Client: The target is hydrogenase maturation factor HypA, from unclassified Nitrospinota.

Target sequence: MHELSIVQNILEIAESEARKNNAAKIIKVWLKIGEMSGVVADSITFCFEALKSNTIARDAELLIDHVPLTGRCKNCGNNFQISNYIFKCNTCNNTDIEIISGRELFVDELEVE

Starting minibinder: HLTRKERERKKRIIVNGLRRGIRKTLRAGGYKEEEKEALRQLNKIAKEPDMPEFISLLNDLVTYVMEVKKNGEAEFVPSNQ

Folding the sequences together gives this model.
């Protein structure tokens, strides 16, 4: 829904970090996107390609690391991948599940020159 | 605190980038009529003078393009209608 605005923010963050390091050009932007982040990776890529051309990231490659949705059962401590958004422990069937990954949306690393 | 000139330049850069993206994405899938509609909407949105509304409408257009890519069809429906 808001992928254009998100990519505008990503590019602002990337340019700010590059300027702090006196870099002339951004070569790679590493982005982590969780399965339950609320954004569609293809839409992020589309917007990144559309918005990068008038920035120091104009020749940058966007690299997306997809993070699976995982949880920990608060009853038995089992860590497991949550499938089909069914928040139920696959060992003890308890539904008191803490989400431990899958909500990520952030710039992980930049490569600059 | 952009001046009018700076705002128009920023809008033009965004519009030109989206035009290229729309043509590439929808042409690759063979969605000629949807490409024409998306570009028509983009040109209409480009005339919006209010920057927040301009961005909101563009987000709606991106949604339309991605739905066409995924499902082969979509309808452009602005969120604030």
């Amino acid at each position: 829904m808001h992928e254009l605005s998100i990519v505008q923010n990503i590019l602002e963050i990337a340019e700010s970090e590059a300027r702090k390091n006196n870099a002339a050009k951004i070569i790679k932007v590493w982005l982590k996107i969780g399965e339950m982040s609320g954004v569609v990776a293809d839409s992020i890529t589309f917007c990144f390609e559309a918005l990068k051309s008038n920035t120091i990231a104009r020749d940058a490659e966007l690299l997306i690391d997809h993070v699976p949705l995982t949880g920990r059962c608060k009853n038995c401590g089992n860590n497991f991948q949550i499938s089909n958004y069914i928040f139920k422990c696959n060992t003890c069937n308890n539904t008191d599940i803490e989400i431990i990954s899958g909500r990520e949306l952030f710039v992980d690393e930049l490569e600059v020159e | 605190h952009l001046t009018r000139k700076e705002r128009e330049r920023k809008k033009r850069i965004i519009v030109n980038g989206l035009r290229r993206g729309i043509r590439k994405t929808l042409r690759a899938g063979g969605y000629k009529e949807e490409e024409k509609e998306a570009l028509r909407q983009l040109n209409k949105i480009a005339k919006e003078p209010d920057m927040p509304e301009f961005i909101s409408l563009l987000n709606d257009l991106v949604t339309y393009v991605m739905e066409v890519k995924k499902n082969g069809e979509a309808e452009f429906v602005p969120s604030n209608q």

Consultant: Nothing here is measured; all structures and effects on binding are computed predictions.

Client: Do the binder replacements Asp60 to Tyr and Val62 to Leu increase binding, decrease it or leave it unchanged?

Consultant: Predicted binding decreases greatly. In the binder's third helix, Val62 rests against target Phe46 and Cys47, while Asp60 has no lasting contact. The variant has no reliable bound arrangement. Leucine may crowd a snug site, but either replacement could be responsible.

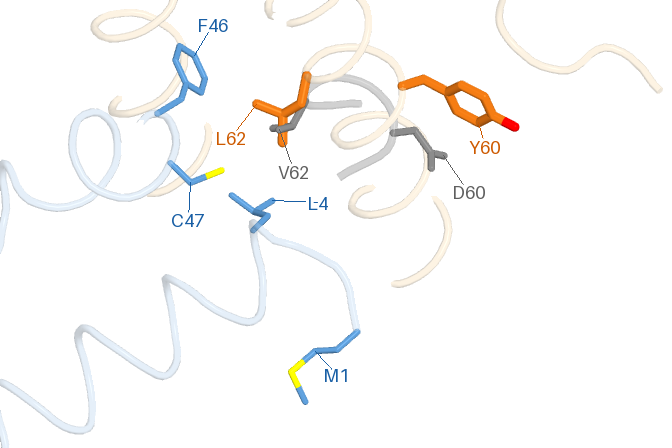
Val62 to Leu and Asp60 to Tyr, with old side chains gray, new ones orange, and target Met1, Leu4, Phe46 and Cys47 blue. In every panel, a dashed line is a polar contact in that particular model; only those that persist from model to model count as bonds in the text.

Client: Explain what Lys10 to Ile, Asn59 to Tyr and Ser79 to Gly do.

Consultant: They severely impair modelled binding, leaving the binder's placement uncertain. Binder Lys10 only grazes the target and Ser79 has no stable contact, but Asn59 hydrogen-bonds to target Ser5 and the Leu4 backbone. Losing those bonds is a plausible cause.

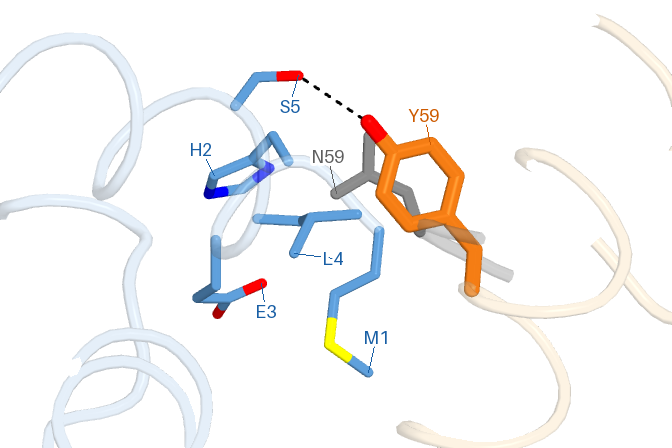
Asn59 to Tyr beside target Met1 through Ser5.

Client: Is the Gly17 to Ala variant affinity-enhancing, affinity-reducing or neutral?

Consultant: Affinity-reducing, by prediction. In the binder's first helix, glycine brushes target Ala50, and alanine brushes Ala50 and Ser53. These faint contacts don't explain the loss. The starting design remains the baseline.

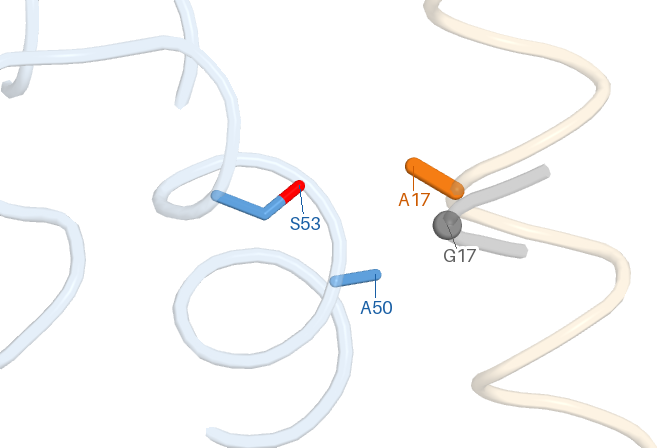
Gly17 to Ala near target Ala50 and Ser53.

Client: Would Thr25 to Val, Ile55 to Met and Asn59 to Gln disrupt binding?

Consultant: No, they enhance predicted binding, and all three enter the baseline. Valine keeps threonine's contact with target Phe46 while shedding a hydroxyl. Methionine settles against target Leu4, which isoleucine only skims. Glutamine gives up asparagine's bond to target Ser5 but hydrogen-bonds to Glu3 and the backbones of Met1, Glu3 and Leu4. Its longer reach may suit the target's N-terminus, though no single replacement can take the credit.

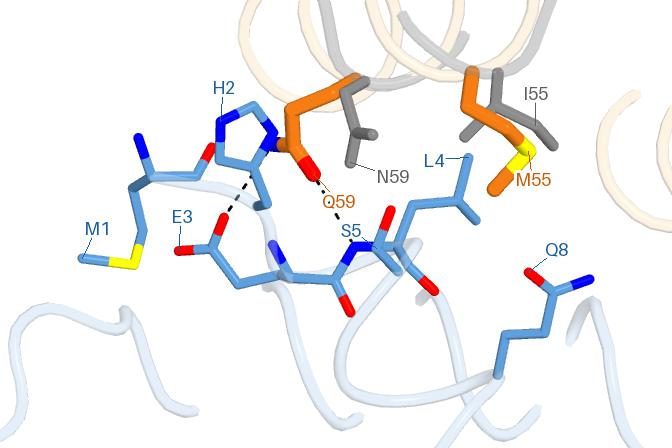
Asn59 to Gln and Ile55 to Met beside target Met1 through Ser5 and Gln8.

Client: Tell me what Gly17 to Ala with Met51 to Tyr does to affinity.

Consultant: The pair raises predicted affinity and is kept. Where glycine only brushes target Ala50, alanine now packs against target Leu51. Binder position 51 goes from no lasting contact to a light touch on target Gln8. Since alanine alone hurts the starting design, the gain may reflect the tyrosine or the changed surroundings.

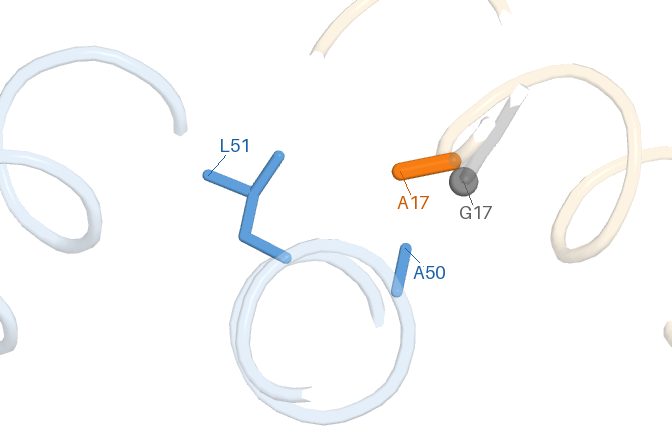
Gly17 to Ala near target Ala50 and Leu51.

Client: How would you classify the effect of Ile22 to Phe, Met55 to Ala and Leu58 to Thr?

Consultant: As a large computed decrease, with no dependable complex. Binder Met55 and Leu58 both cover target Leu4, and Ile22 grazes target Phe46. Smaller side chains may uncover Leu4, or the new ring may crowd Phe46.

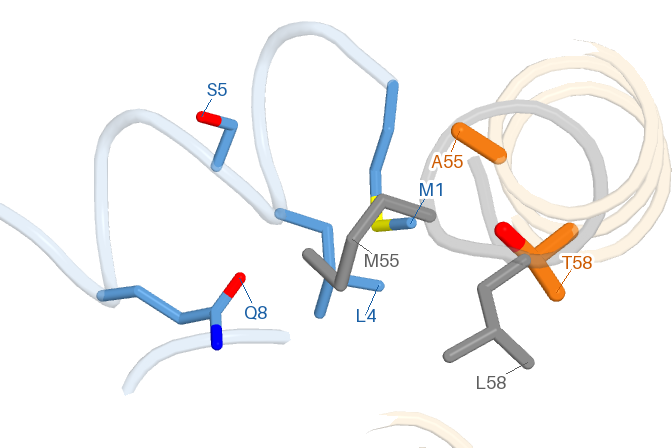
Met55 to Ala and Leu58 to Thr near target Leu4, Ser5 and Gln8.

Client: What does Gly21 to Gln do to binding?

Consultant: It enhances predicted binding and joins the baseline. Glycine, in the first helix, hardly reaches target Phe46. Glutamine hydrogen-bonds to that residue's backbone and lies against target Phe46, Glu49 and Ala50. Filling this space apparently outweighs the packing lost between binder Ala17 and target Leu51, and between binder Leu18 and target Phe46.

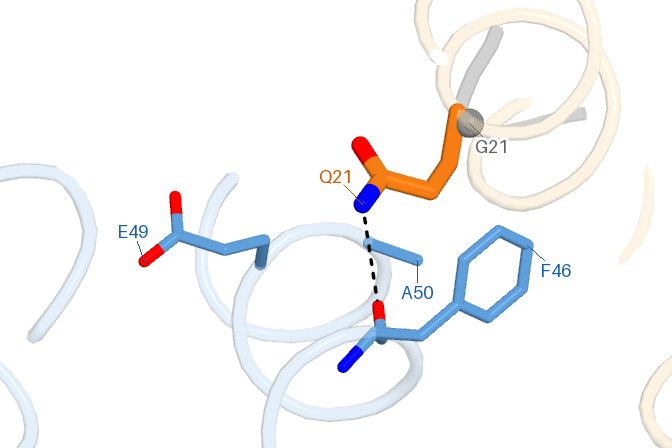
Gly21 to Gln beside target Phe46, Glu49 and Ala50.

Client: Classify the variant with Arg7 to Glu and Leu58 to Ala.

Consultant: It is predicted to be neutral, so the baseline stands. Binder position 7 has no stable contact either way, and alanine gives up most of leucine's contact with target Leu4. Other contacts may compensate: binder Lys10 forms a salt bridge with target Glu12, and binder Ala17 meets target Ala50 and Leu51.

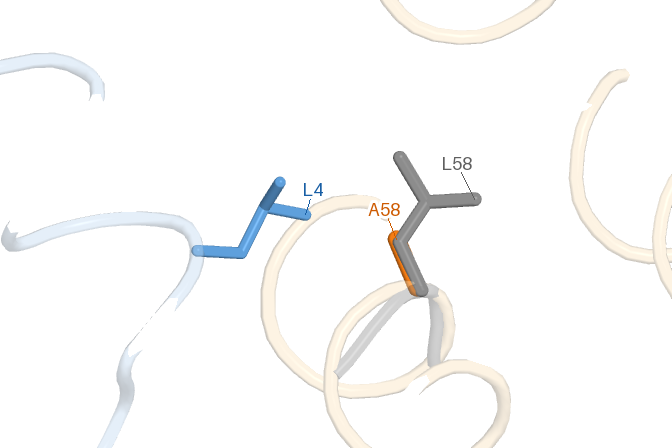
Leu58 to Ala beside target Leu4.

Client: Would Lys5 to Ala disrupt binding?

Consultant: No, modelled binding looks undisturbed. Neither side chain, early in the first helix, holds a contact with the target. The replacement is not kept.

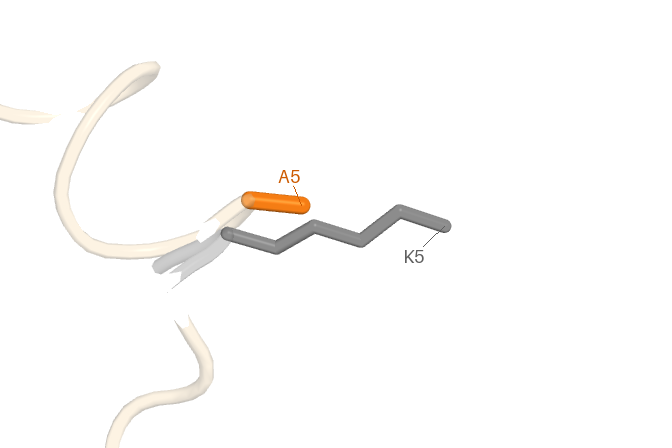
Lys5 to Ala, with no target residue near enough to draw.

Client: What does Leu58 to Ala alone do to affinity?

Consultant: It leaves expected affinity about unchanged, and leucine stays. Contact with target Leu4 fades again, and binder Gln21 loses its backbone bond. Meanwhile binder Lys10, Ala17 and Met55 gain contacts with target Glu12, Ala50 and Ser5, respectively. The interface seems able to adjust around the smaller side chain.

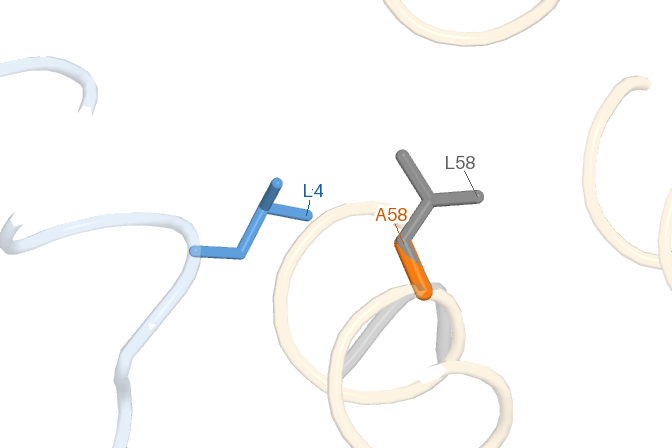
Leu58 to Ala next to target Leu4.

Client: Is binding increased, decreased or unchanged by Glu34 to Pro, Glu53 to Lys and Lys69 to Leu?

Consultant: Essentially unchanged in the prediction, so none is adopted. These second- and third-helix positions have no lasting target contact before or after. Binder Leu18 regains target Phe46, while Gln21 loses its hydrogen bond there.

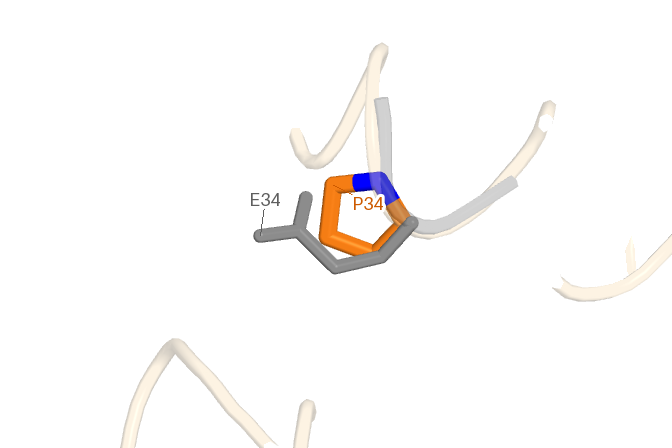
Glu34 to Pro, with no target residue in drawing range.

Client: Explain the effect of Leu2 to Met with Glu34 to Pro.

Consultant: Computed binding stays about the same, and the baseline holds. Neither the binder's loop position 2 nor its helical position 34 engages the target, before or after. Binder Leu18 loses its packing against target Leu4 without evident cost.

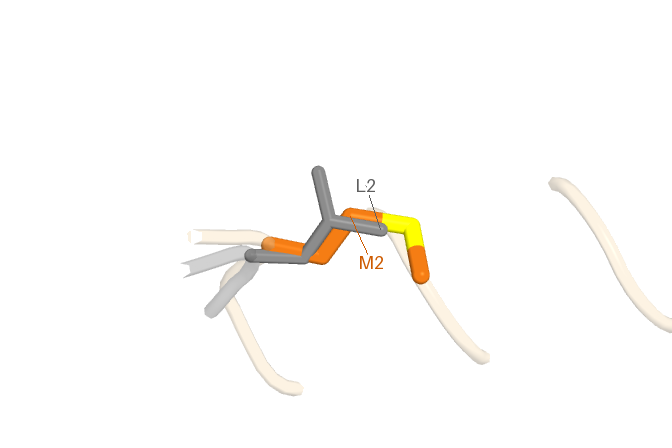
Leu2 to Met, with no target residue close enough to show.

Client: How does the variant with Ile13 to Val, Ala17 to Leu and Arg20 to Asn classify?

Consultant: Neutral for predicted affinity, and it is not carried forward. Along the first helix, valine loosens isoleucine's contact with target Asn54, and asparagine drops arginine's hydrogen bond to target Ser53. Leucine packs against target Leu51, which the baseline's alanine only skims, perhaps offsetting those losses.

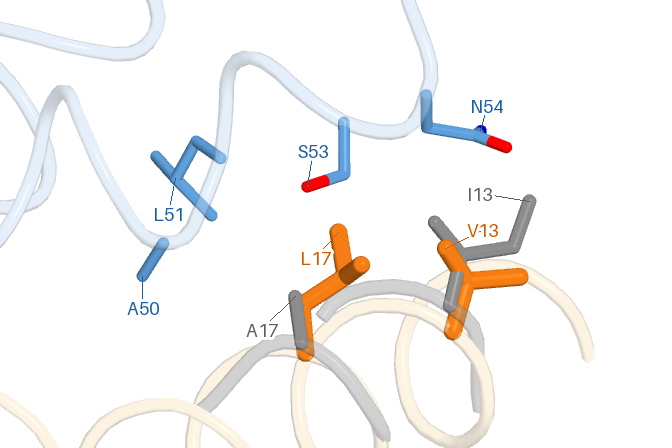
Ala17 to Leu and Ile13 to Val near target Ala50, Leu51, Ser53 and Asn54.

Client: Would Gln59 to Tyr disrupt binding?

Consultant: Yes, predicted binding weakens. Glutamine lies against target Met1 and His2 and hydrogen-bonds to Glu3 and the backbones of Glu3 and Leu4. Tyrosine retains only the His2 contact, and binder Leu18 comes off target Leu4. The rigid ring probably cannot reproduce the amide's bonding geometry.

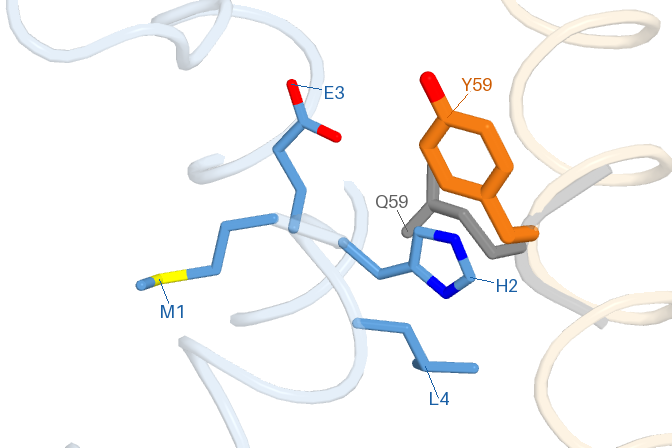
Gln59 to Tyr beside target Met1 through Leu4.

Client: Tell me what Gln21 to Val, Val25 to Leu and Met55 to Leu do to affinity.

Consultant: They lower modelled affinity sharply, and no trustworthy placement emerges. In the baseline, binder Gln21 and Val25 meet target Phe46, and Met55 meets target Leu4. Valine's side chain cannot supply glutamine's hydrogen bond, and the leucines may fit poorly, but these effects cannot be separated.

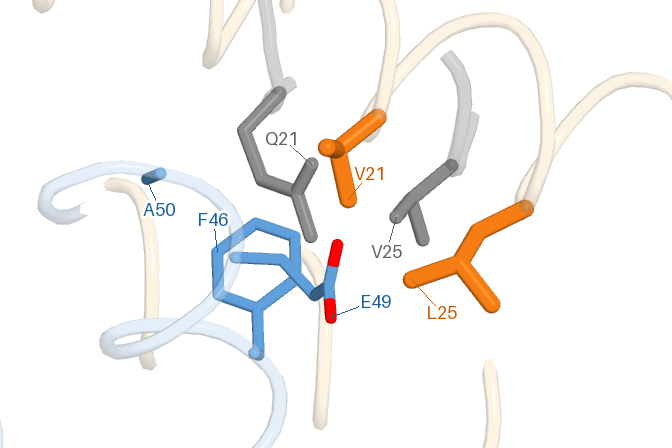
Gln21 to Val and Val25 to Leu near target Phe46, Glu49 and Ala50.

Client: Classify the effect of Gln59 to Ala on binding.

Consultant: A predicted decrease. Alanine loses glutamine's hydrogen bonds and packing, and merely grazes target Leu4. Since both a small and a large replacement fall short, the amide's bonding probably matters more than bulk.

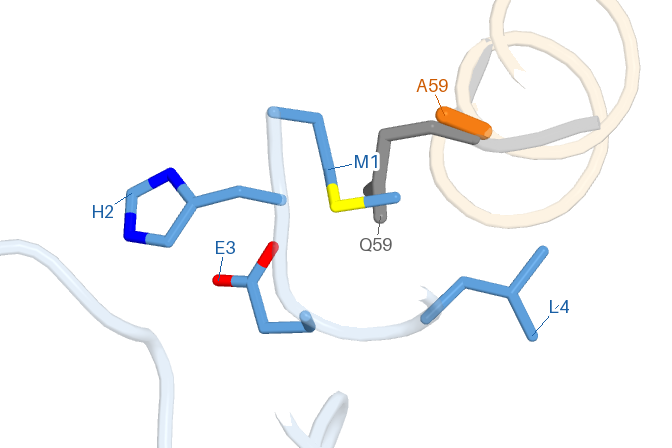
Gln59 to Ala beside target Met1 through Leu4.

Client: What do Leu58 to Arg, Gln59 to Tyr and Met66 to Gln do to binding?

Consultant: They are predicted to impair it greatly, leaving no credible bound structure. Tyrosine at 59 is already unfavorable alone. In addition, arginine would put a charge beside nonpolar target Leu4, and glutamine may weaken methionine's packing against target Asp42, Ser43 and Phe46.

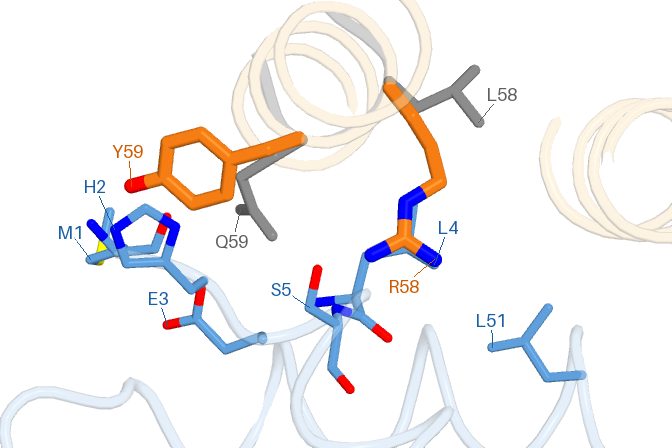
Gln59 to Tyr and Leu58 to Arg, laid onto the baseline's pose, near target Met1 through Ser5 and Leu51.

Client: Which design is best overall?

Consultant: The one carrying Gly17 to Ala, Gly21 to Gln, Thr25 to Val, Met51 to Tyr, Ile55 to Met and Asn59 to Gln. Its predicted binding is far better than the starting design's, and its interface is modelled with confidence.

Final sequence: HLTRKERERKKRIIVNALRRQIRKVLRAGGYKEEEKEALRQLNKIAKEPDYPEFMSLLQDLVTYVMEVKKNGEAEFVPSNQ

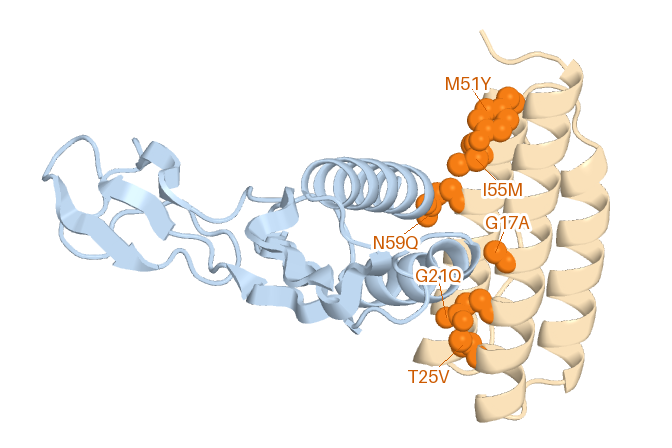
The whole final complex, with the target pale blue, the binder pale orange and side chains that differ from the start as orange spheres.

Client: What does this target want from a binder?

Consultant: The predictions favor glutamines that reach the target's backbone: binder position 59 at the target's N-terminus, and position 21 at target Phe46. Single replacements support both.

Around them, the predictions favor nonpolar packing, with binder Val25, Val62, Val65 and Met66 around target Phe46, Met55 on target Leu4, and Ile14 on target Leu51. That evidence is less direct, coming from contacts and combined replacements. Binder Leu58 tolerates alanine, and variants confined to positions away from the interface change little.

The predictions argue against tyrosine or alanine at 59. More tentatively, they argue against extra bulk at binder positions 22, 25 and 62, and against polar or charged side chains at 58 and 66.